The target is a class I SAM-dependent RNA methyltransferase from Terriglobia, and the surface the binder covers is largely nonpolar with charge at its margins. One side is helical, running from P116 and A117 through L119, A120 and L123 to T127. Beside it lie strands that present L133, M136, V138, F146, V148 and V150. Positive charge comes from R90, R121 and K134, while D115 supplies a negative charge near P116.

Target sequence: MVEGLVEEVVGEMAGETALDLYAGVGLFSLPLAKRFGKVTAVESNPSAVHDLQYNAAEHGVEVEAQRMQAEQYLGGLTAAPEVIVADPPRSGLGKNVTKHLARLKAPKLVLVSCDPATLARDLGALTAAGYGLKRMTVVDLFPQTFHVEVVAELGLG

The binder is a nanobody of 126 residues, numbered sequentially along the chain rather than by an antibody scheme.

Starting binder sequence: QVQLVESGGGLVQAGGSLRLSCAVSGRTSNTLLSGWFRQAPGKEREFVATIFDEGDLPLYADSVKGRFTISRDTAKNMVFLQMNSLKIEDTALYYCAVIKRVYDPSIGRRRSRLYWGQGTQVTVSS

Structure prediction before any mutation:
């Protein structure tokens, strides 16, 4: 089930630059690092960053970890990576993060959400800014516990 | 028990129209997202159109934009897909899906739950 989620998020994507916003312990960063030349992982929790770096070393991949909040990192970023992956908390991306994503105009965004209501608000902001929904997958990770994840892939235009 | 029943599929010539309907049992007030997905033979199930309850936001796959319209009738708990200008490549089994917030008595909390219909076949001929 978790392997299926990683496949839906990372899939066959490949390129030069990827950003894992809300990286946690590297669930998406590590697979991305096998397919992209440079992966930056943004995570504010110090122990999660430590675990991410340990996991990257153990799997023989390179990930540039940035211990920052997503809004702070994006606020200082002037050049968009080719893909941004975001698995935000239940509250979603929020206004400030979606504003920065709209400014940066990365050609591909992959959003992971456990809350369709907050996802709708984030998608509303991003589609108003020129993104189009290219793919949506609904993943039921743990049917007995009613854990539903939505994977939304967005592209410009 | 939440049940979804699709209808409105059938055989239609290219350029024609069909209207798919999905009857959803239960309360309309707990629906978070409604959508249509399709699966052609030998392919994976793909997104066609969704409408989020929050903001009444409709979203479409690029392949159907301008030809398909998702809508709903909340009073009747129905979801619709109006399909115009049908193409041979639209041939597929079309599924209705909803995400509802439901009370789970085993944990005493509300949770999101995914429900699928059994599908309705759309076949577009030349």
């Amino acid at each position: 089930m978790v392997e299926g989620l990683v496949e839906e998020v990372v899939g066959e994507m490949a390129g030069e630059t990827a950003l894992d916003l809300y990286a946690g312990v590297g669930l998406f960063s590590l697979p991305l690092a096998k397919r992209f030349g440079k992966v930056t992982a943004v995570e504010s929790n110090p122990s999660a960053v430590h675990d991410l770096q340990y996991n990257a070393a153990e799997h023989g991949v390179e990930v540039e970890a940035q211990r920052m909040q997503a809004e702070q990192y994006l606020g200082g970023l002037t050049a968009a990576p080719e893909v941004i992956v975001a698995d935000p908390p239940r509250s979603g991306l929020g206004k400030n993060v979606t504003k920065h994503l709209a400014r940066l105009k990365a050609p591909k965004l992959v959003l992971v959400s456990c809350d369709p209501a907050t996802l709708a608000r984030d998608l509303g902001a991003l589609t108003a800014a020129g993104y189009g929904l290219k793919r949506m997958t609904v993943v039921d990770l743990f049917p007995q516990t009613f854990h539903v994840e939505v994977v939304a892939e967005l592209g410009l235009g | 028990q939440v049940q979804l029943v699709e209808s409105g599929g059938g055989l239609v010539q290219a350029g024609g129209s069909l209207r798919l309907s999905c009857a959803v049992s239960g309360r309309t007030s707990n629906t978070l997202l409604s959508g249509w997905f399709r699966q052609a033979p030998g392919k994976e199930r793909e997104f066609v159109a969704t409408i989020f309850d929050e903001g009444d936001l409709p979203l479409y796959a690029d392949s159907v934009k301008g030809r398909f319209t998702i809508s709903r009738d909340t009073a009747k708990n129905m979801v619709f897909l109006q399909m115009n200008s049908l193409k041979i490549e639209d041939t597929a089994l079309y599924y209705c899906a909803v995400i509802k917030r439901v009370y789970d008595p085993s944990i005493g909390r509300r949770r999101s739950r995914l429900y699928w219909g059994q599908g309705t076949q759309v076949t577009v001929s030349s």

In the starting model, the binder's F52, L57 and L59 (CDR2) cover the target's helical side, with L59 and the framework residue F47 reaching L133. E54 and D62 form salt bridges with the target's R121 and K134. In CDR3, I99 meets P116, L114 meets V138, and several residues gather around F146. Structures and outcomes alike are computed, the latter from a model's judgment of each interface; nothing here has been measured.

### Round 1: N30G/L32D

What is modeled in this case is N30G/L32D, two CDR1 substitutions, and the pair appears to enhance binding to the target. Both are carried forward. N30 has no steady target contact, and neither does G30. L32 rests against the target's P116, and D32 still does. Elsewhere, the binder's D62 loses its packing on K134 and D104 its contact with F146. The contacts therefore do not explain the gain; an acidic side chain may simply suit this exposed edge better than a greasy one.

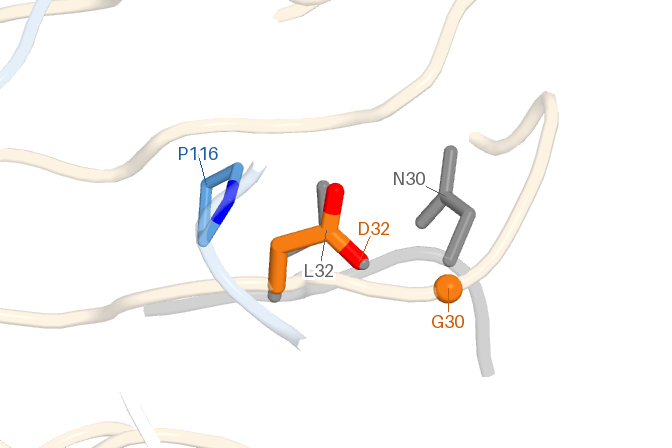
Close-up of N30G/L32D, with the old side chains in gray, the new ones in orange and the target's P116 in blue. Only one of the repeated predictions is pictured each time, with dashes for its possible hydrogen bonds; the description keeps to bonds found in a majority of the models.

### Round 2: R113S/L114I

Due to R113S/L114I, the interaction is predicted to be severely undermined, and the parent stands. In the parent, the binder's R113 lies against the target's F146, while L114 sits against V138 and V148. The variant's model gives no trustworthy placement, so its new contacts cannot be read. Serine lacks arginine's length and charge, which may cost the contact with F146. Isoleucine remains nonpolar, and the round cannot say how much it contributes.

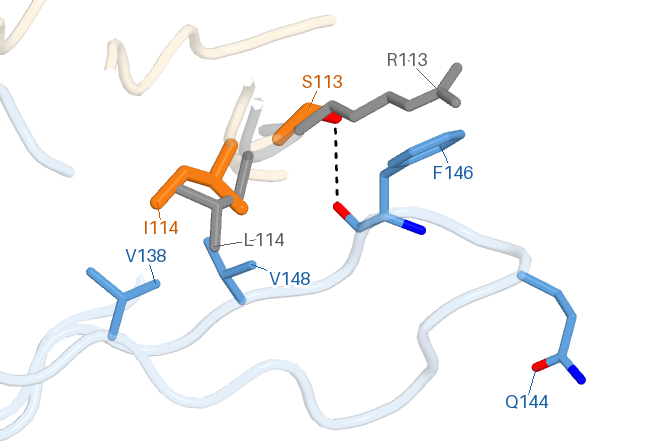
Close-up of R113S/L114I, with the target's V138, Q144, F146 and V148.

### Round 3: L57I/L59T

If you make L57I/L59T in this binder, predicted binding to the target goes down sharply. The parent is kept. Its two CDR2 leucines work side by side: L57 contacts the target's A120 and L123, and L59 contacts L123 and L133. The variant cannot be placed with confidence. A likely factor is that threonine is smaller and more polar than leucine, a poor match for two target leucines, though L57I changes at the same time.

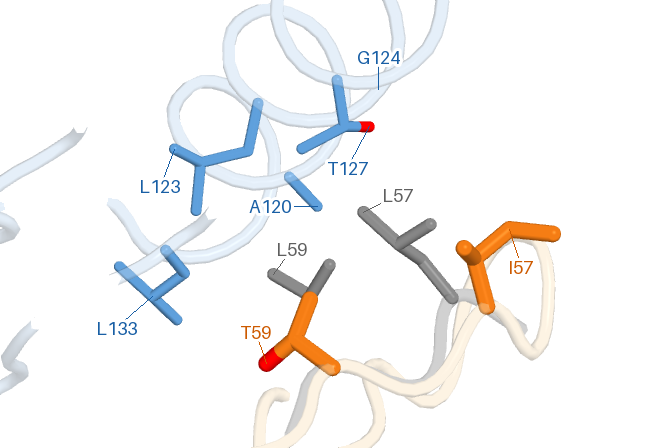
Close-up of L57I/L59T, laid onto the earlier design's pose, with the target's A120, L123, G124, T127 and L133.

### Round 4: R110P

For the variant R110P, the predicted affinity is at parity with the parent, which stays in place. R110, in CDR3, has no steady contact with the target, and P110 has none either. The simplest inference is that this side chain lies outside the working interface, so that even exchanging a long, charged residue for a compact, uncharged one matters little.

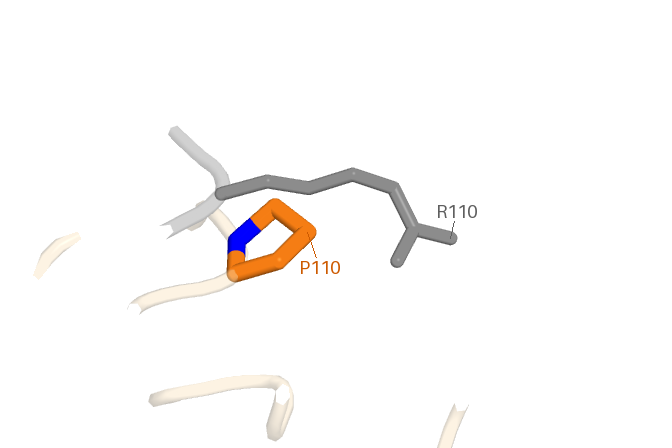
Close-up of R110P, with no target residue close enough to be drawn.

### Round 5: T31I/D104V/R110P

Given T31I/D104V/R110P, the variant is expected to fall short of the parent in binding the target, by a clear margin, and none of the three is kept. T31 and D104 lack steady target contacts in the parent, and their replacements gain none. P110 now comes just within reach of the target's R90. The visible loss is indirect: the binder's L57 no longer packs on L123. R110P alone made little difference, so the trouble probably involves T31I, D104V or the combination; the contacts do not say which.

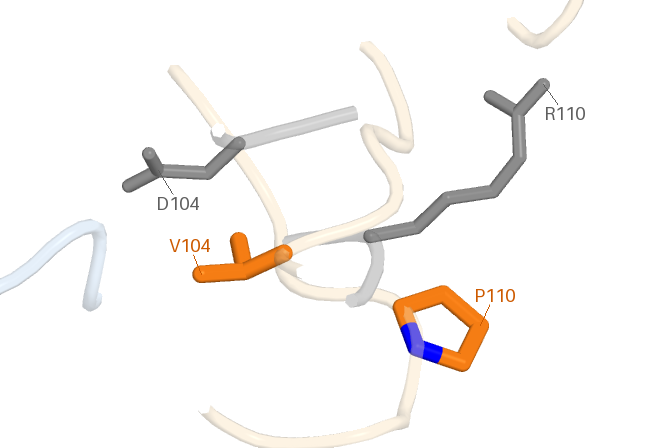
Close-up of D104V/R110P, with no target residue close enough to be drawn.

### Round 6: F52I/L59I/S112G

What is modeled in this case is F52I/L59I/S112G, and it appears to impair binding to the target heavily. The parent remains. Its F52 touches five target residues, P116, L119, A120, L123 and M136, while L59 covers L123 and L133. S112, in CDR3, only grazes the stretch around C114, P116 and V148. No dependable pose emerges for the variant. Isoleucine is smaller than phenylalanine and not aromatic, so it may cover too little of F52's broad patch, but the three effects cannot be separated.

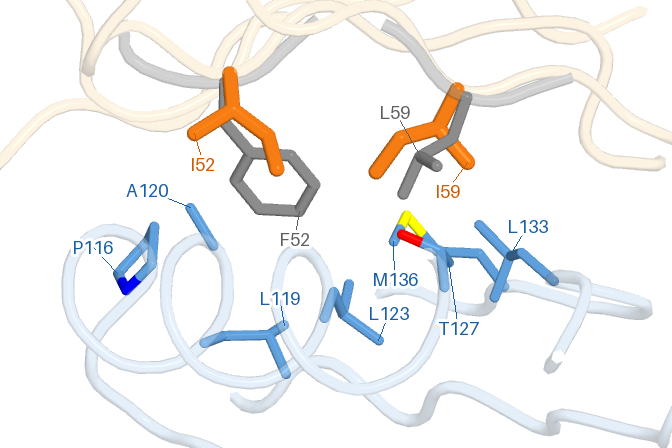
Close-up of F52I/L59I, laid onto the earlier design's pose, with the target's P116, L119, A120, L123, T127, L133 and M136.

### Round 7: R113L/L114F

Due to R113L/L114F, the interaction is expected to be greatly undermined, so the parent is unchanged. The same two positions changed in round 2. R113 again starts on the target's F146, and L114 on V138 and V148, and again the variant has no reliable placement. Leucine, like serine before it, lacks arginine's length and charge. That may matter at 113, although the bulkier F114 could equally be at fault.

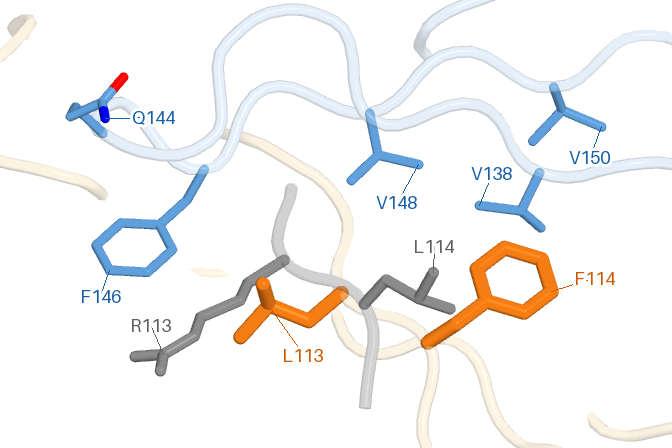
Close-up of R113L/L114F, with the target's V138, Q144, F146, V148 and V150.

### Round 8: D32W/F52M

If you make D32W/F52M in this binder, modeled binding to the target goes down by a wide margin. The parent keeps both D32, which rests on the target's P116, and F52, with its five contacts across the helical side and M136. The variant's pose is too uncertain to interpret. Methionine is nonpolar but not aromatic, and this may be why it does not stand in for F52. Tryptophan is also far larger than aspartate, and the two effects remain entangled.

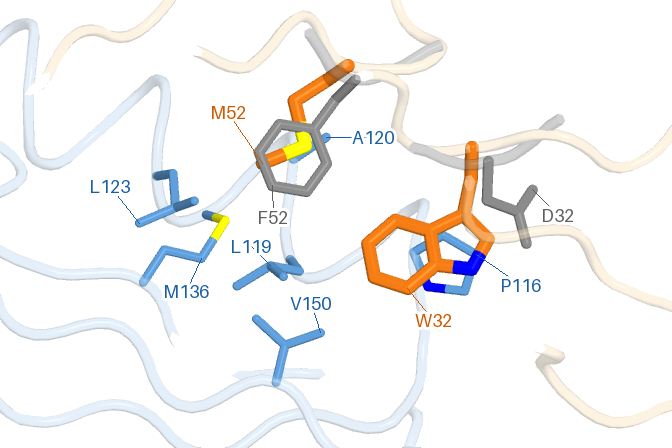
Close-up of D32W/F52M, with the target's P116, L119, A120, L123, M136 and V150.

### Round 9: I99W/R101L/L114Q

For the variant I99W/R101L/L114Q, the prediction is a large loss of affinity, and the parent goes on unaltered. All three positions are in CDR3. I99 packs against the target's P116 and V138, L114 against V138 and V148, and R101 sits near R90, a residue of like charge. Removing that charge might have been expected to help, yet the variant has no settled pose. A plausible cost is the polar glutamine facing two valines, though I99W also adds considerable bulk.

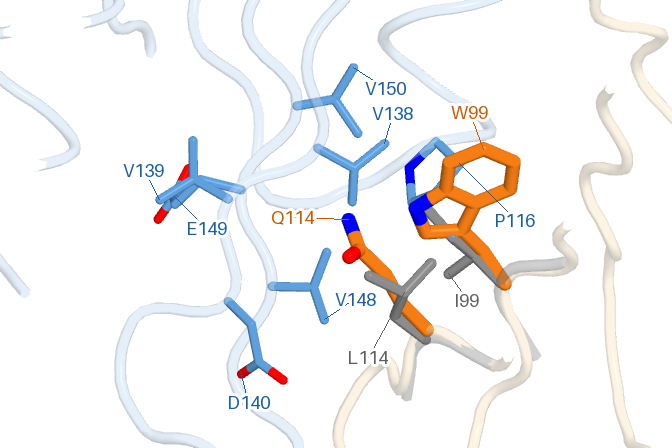
Close-up of I99W/L114Q, laid onto the earlier design's pose, with the target's P116, V138, V139, D140, V148, E149 and V150.

### Round 10: D32I/L33M/S112M

Given D32I/L33M/S112M, the variant is expected to fall far short of the parent in binding the target, and nothing is carried forward. This model can be read, and it shows new contacts. I32 touches A117 as well as P116, M33 brushes P116, M136 and V138, and M112 packs on D115 and P116. The binder's D62 also regains its packing on K134. Against this, E54 loses its packing on A120 and R121. That loss near a charged partner may contribute, but the contacts do not account for so large a drop.

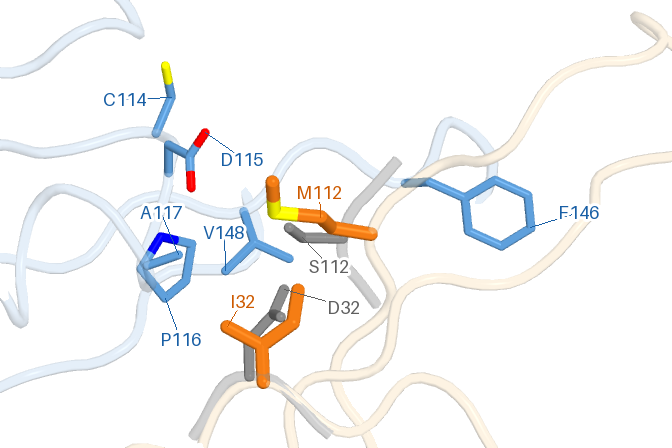
Close-up of D32I/S112M, with the target's C114, D115, P116, A117, F146 and V148.

### Round 11: P58I

What is modeled in this case is P58I, and it appears to enhance binding to the target. The parent now carries N30G/L32D/P58I. Neither P58 nor I58, in CDR2, has a steady contact with the target. The recorded change is next door, where the binder's L57 adds G124 to its contacts. As proline restricts the backbone more than isoleucine does, the benefit may come through the loop's shape, but one extra contact is thin evidence.

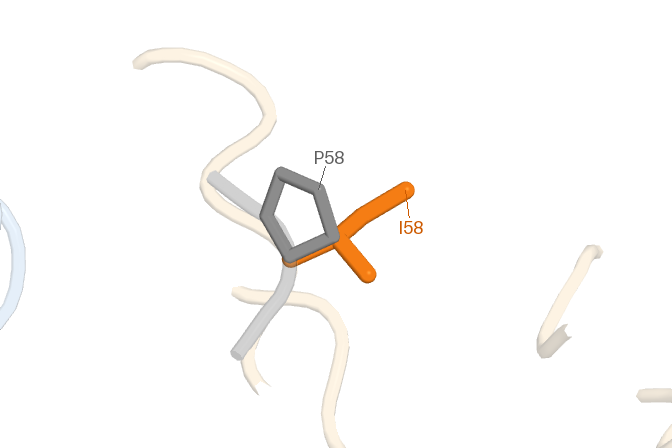
Close-up of P58I, with no target residue close enough to be drawn.

### Round 12: L33A/L59F

Due to L33A/L59F, the interaction is predicted to be badly undermined. The parent holds. L33 only skims the target's M136, and the smaller A33 loses even that. F59 still packs on L123 and L133, just as L59 did. The damage appears around them: the binder's L57 loses L123 and G124, and I99 loses V138. Phenylalanine's extra bulk may disturb neighboring L57, though L33A could share responsibility.

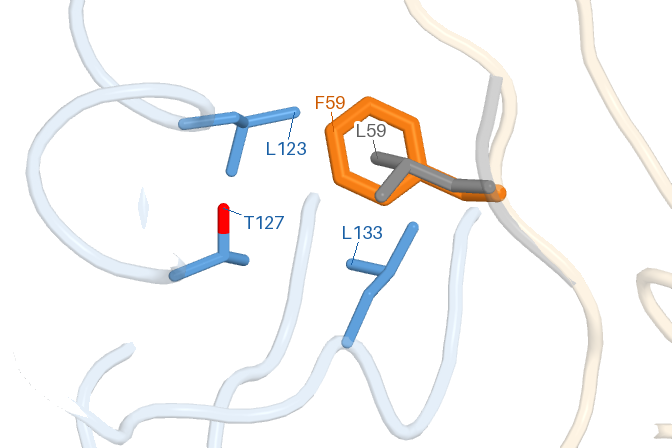
Close-up of L59F, with the target's L123, T127 and L133.

### Round 13: D32L/L57Y

If you make D32L/L57Y in this binder, binding to the target is predicted to go down steeply, and the parent is retained. On paper Y57 looks productive: its side chain hydrogen-bonds to T127 and to the backbone of L123, and it packs on L123 and G124. It gives up A120, however. L32 keeps the contact with P116, and R101 gains a salt bridge with the target's D115, while the binder's T50 loses M136. These contacts do not explain the result. Restoring leucine at 32 does undo part of round 1, which may count against the pair.

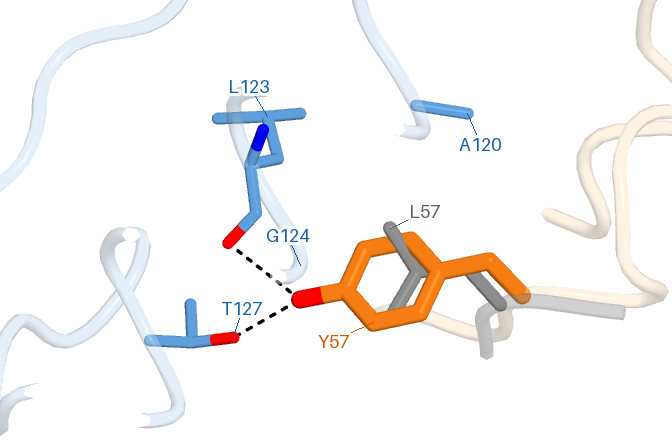
Close-up of L57Y, with the target's A120, L123, G124 and T127.

### Round 14: I99V/V102N/L114D

For the variant I99V/V102N/L114D, the modeled outcome is a large loss of affinity, and the parent persists. Its I99 lies on the target's P116 and V138, V102 on F146, and L114 on V138. The variant yields no pose worth reading. I99V is a mild trim, but the other two put a polar side chain and a charged one against nonpolar target residues. That mismatch is a reasonable suspect, without settling each substitution's share.

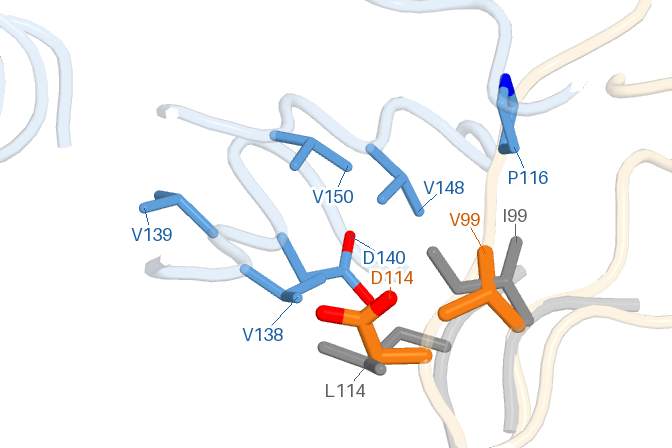
Close-up of I99V/L114D, laid onto the earlier design's pose, with the target's P116, V138, V139, D140, V148 and V150.

### Round 15: S29D/L33M/D104V

Given S29D/L33M/D104V, the variant is expected to surpass the parent in binding the target. All three join N30G/L32D/P58I in the new parent. D29 makes no steady contact, as S29 made none. M33 now packs firmly on the target's M136, where L33 only grazed it, and V104 keeps D104's contact with F146. The binder's R101 also gains packing on P116. Methionine's longer side chain may help it reach M136, but the round does not isolate its share from the others.

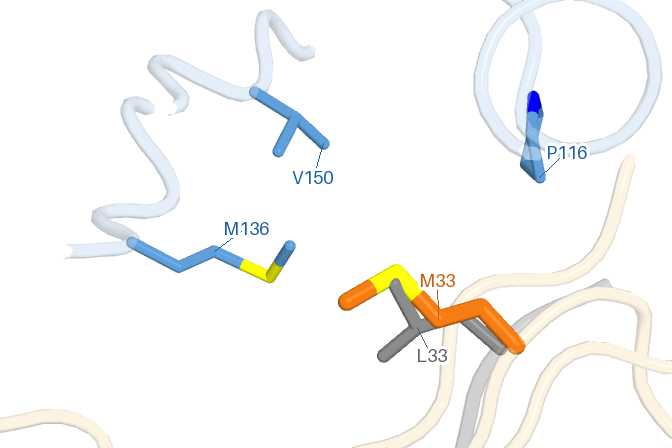
Close-up of L33M, with the target's P116, M136 and V150.

### Round 16: S112Q/L114A

What is modeled in this case is S112Q/L114A, and it appears to enhance binding to the target; both substitutions are carried forward. S112's side chain hydrogen-bonds to the backbone of the target's C114. Q112's side chain instead bonds to the backbones of S113, D115 and V148, and the residue packs on C114, P116 and V148. Its own backbone also pairs with that of V148. A114 keeps V148 but gives up V138. Nearby, I99 gains V150, and R101 gains packing on R90 and a side-chain hydrogen bond to C114's backbone. D32 and F52 lose P116, and T50 loses M136. Glutamine's longer polar side chain plausibly explains the added hydrogen bonds, though the pair's gain cannot be assigned to it alone.

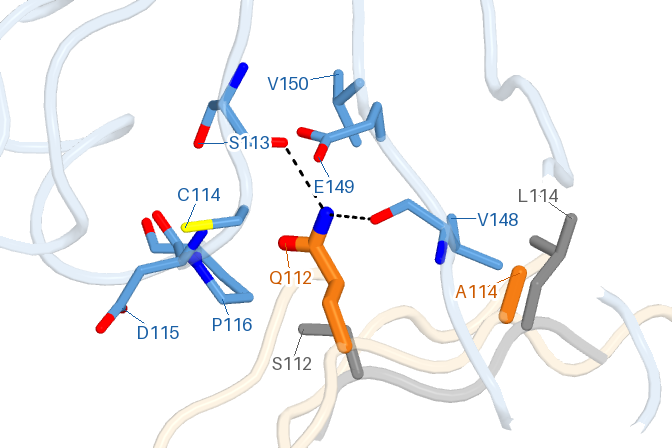
Close-up of S112Q/L114A, with the target's S113, C114, D115, P116, V148, E149 and V150.

### The resulting design

The best design overall is the one from round 16, carrying S29D/N30G/L32D/L33M/P58I/D104V/S112Q/L114A. It is predicted to bind far better than the starting nanobody, through an interface modeled with confidence.

Final binder sequence: QVQLVESGGGLVQAGGSLRLSCAVSGRTDGTDMSGWFRQAPGKEREFVATIFDEGDLILYADSVKGRFTISRDTAKNMVFLQMNSLKIEDTALYYCAVIKRVYVPSIGRRRQRAYWGQGTQVTVSS

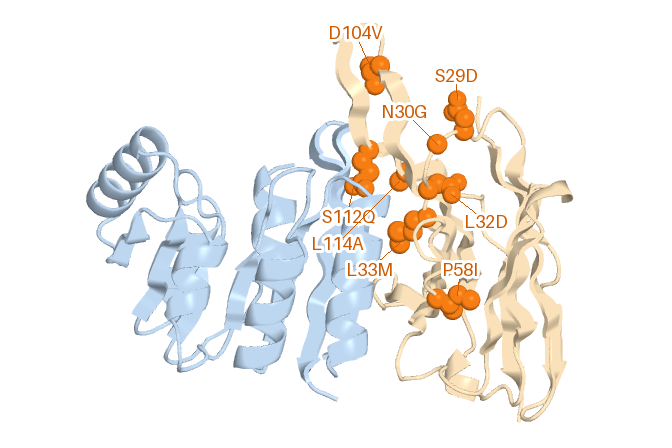
The whole final complex, with the target in pale blue, the binder in pale orange and the side chains that differ from the start as orange spheres.

### What this target wants from a binder

The predictions favor a nonpolar CDR2 against the target's helical side: phenylalanine at 52 and leucine at 57 and 59. Isoleucine or methionine at 52, isoleucine or tyrosine at 57, and threonine, isoleucine or phenylalanine at 59 all appeared in variants that fared much worse, though always alongside other changes. Around this core, E54 and D62 offer negative charge to the target's R121 and K134. Neither was varied, so their value is inferred from contacts alone.

In CDR1, aspartate at 32 is favored over the leucine, isoleucine and tryptophan seen in losing combinations. Methionine at 33 belongs to a successful set and meets M136, but it also appeared in a failed one, so its benefit depends on context or remains unproven.

In CDR3, a long polar side chain at 112 suits the exposed backbone around S113 to D115 and V148; glycine and methionine there accompanied losses. Position 114 favors small, nonpolar alanine over isoleucine, phenylalanine, glutamine or aspartate, again judged only in combinations. Isoleucine at 99 and arginine at 113 are best kept on present evidence, while position 110 tolerates change. Above all, the predictions advise against placing polar or charged groups on the valine-rich strands, and against assuming that more contacts mean a better binder.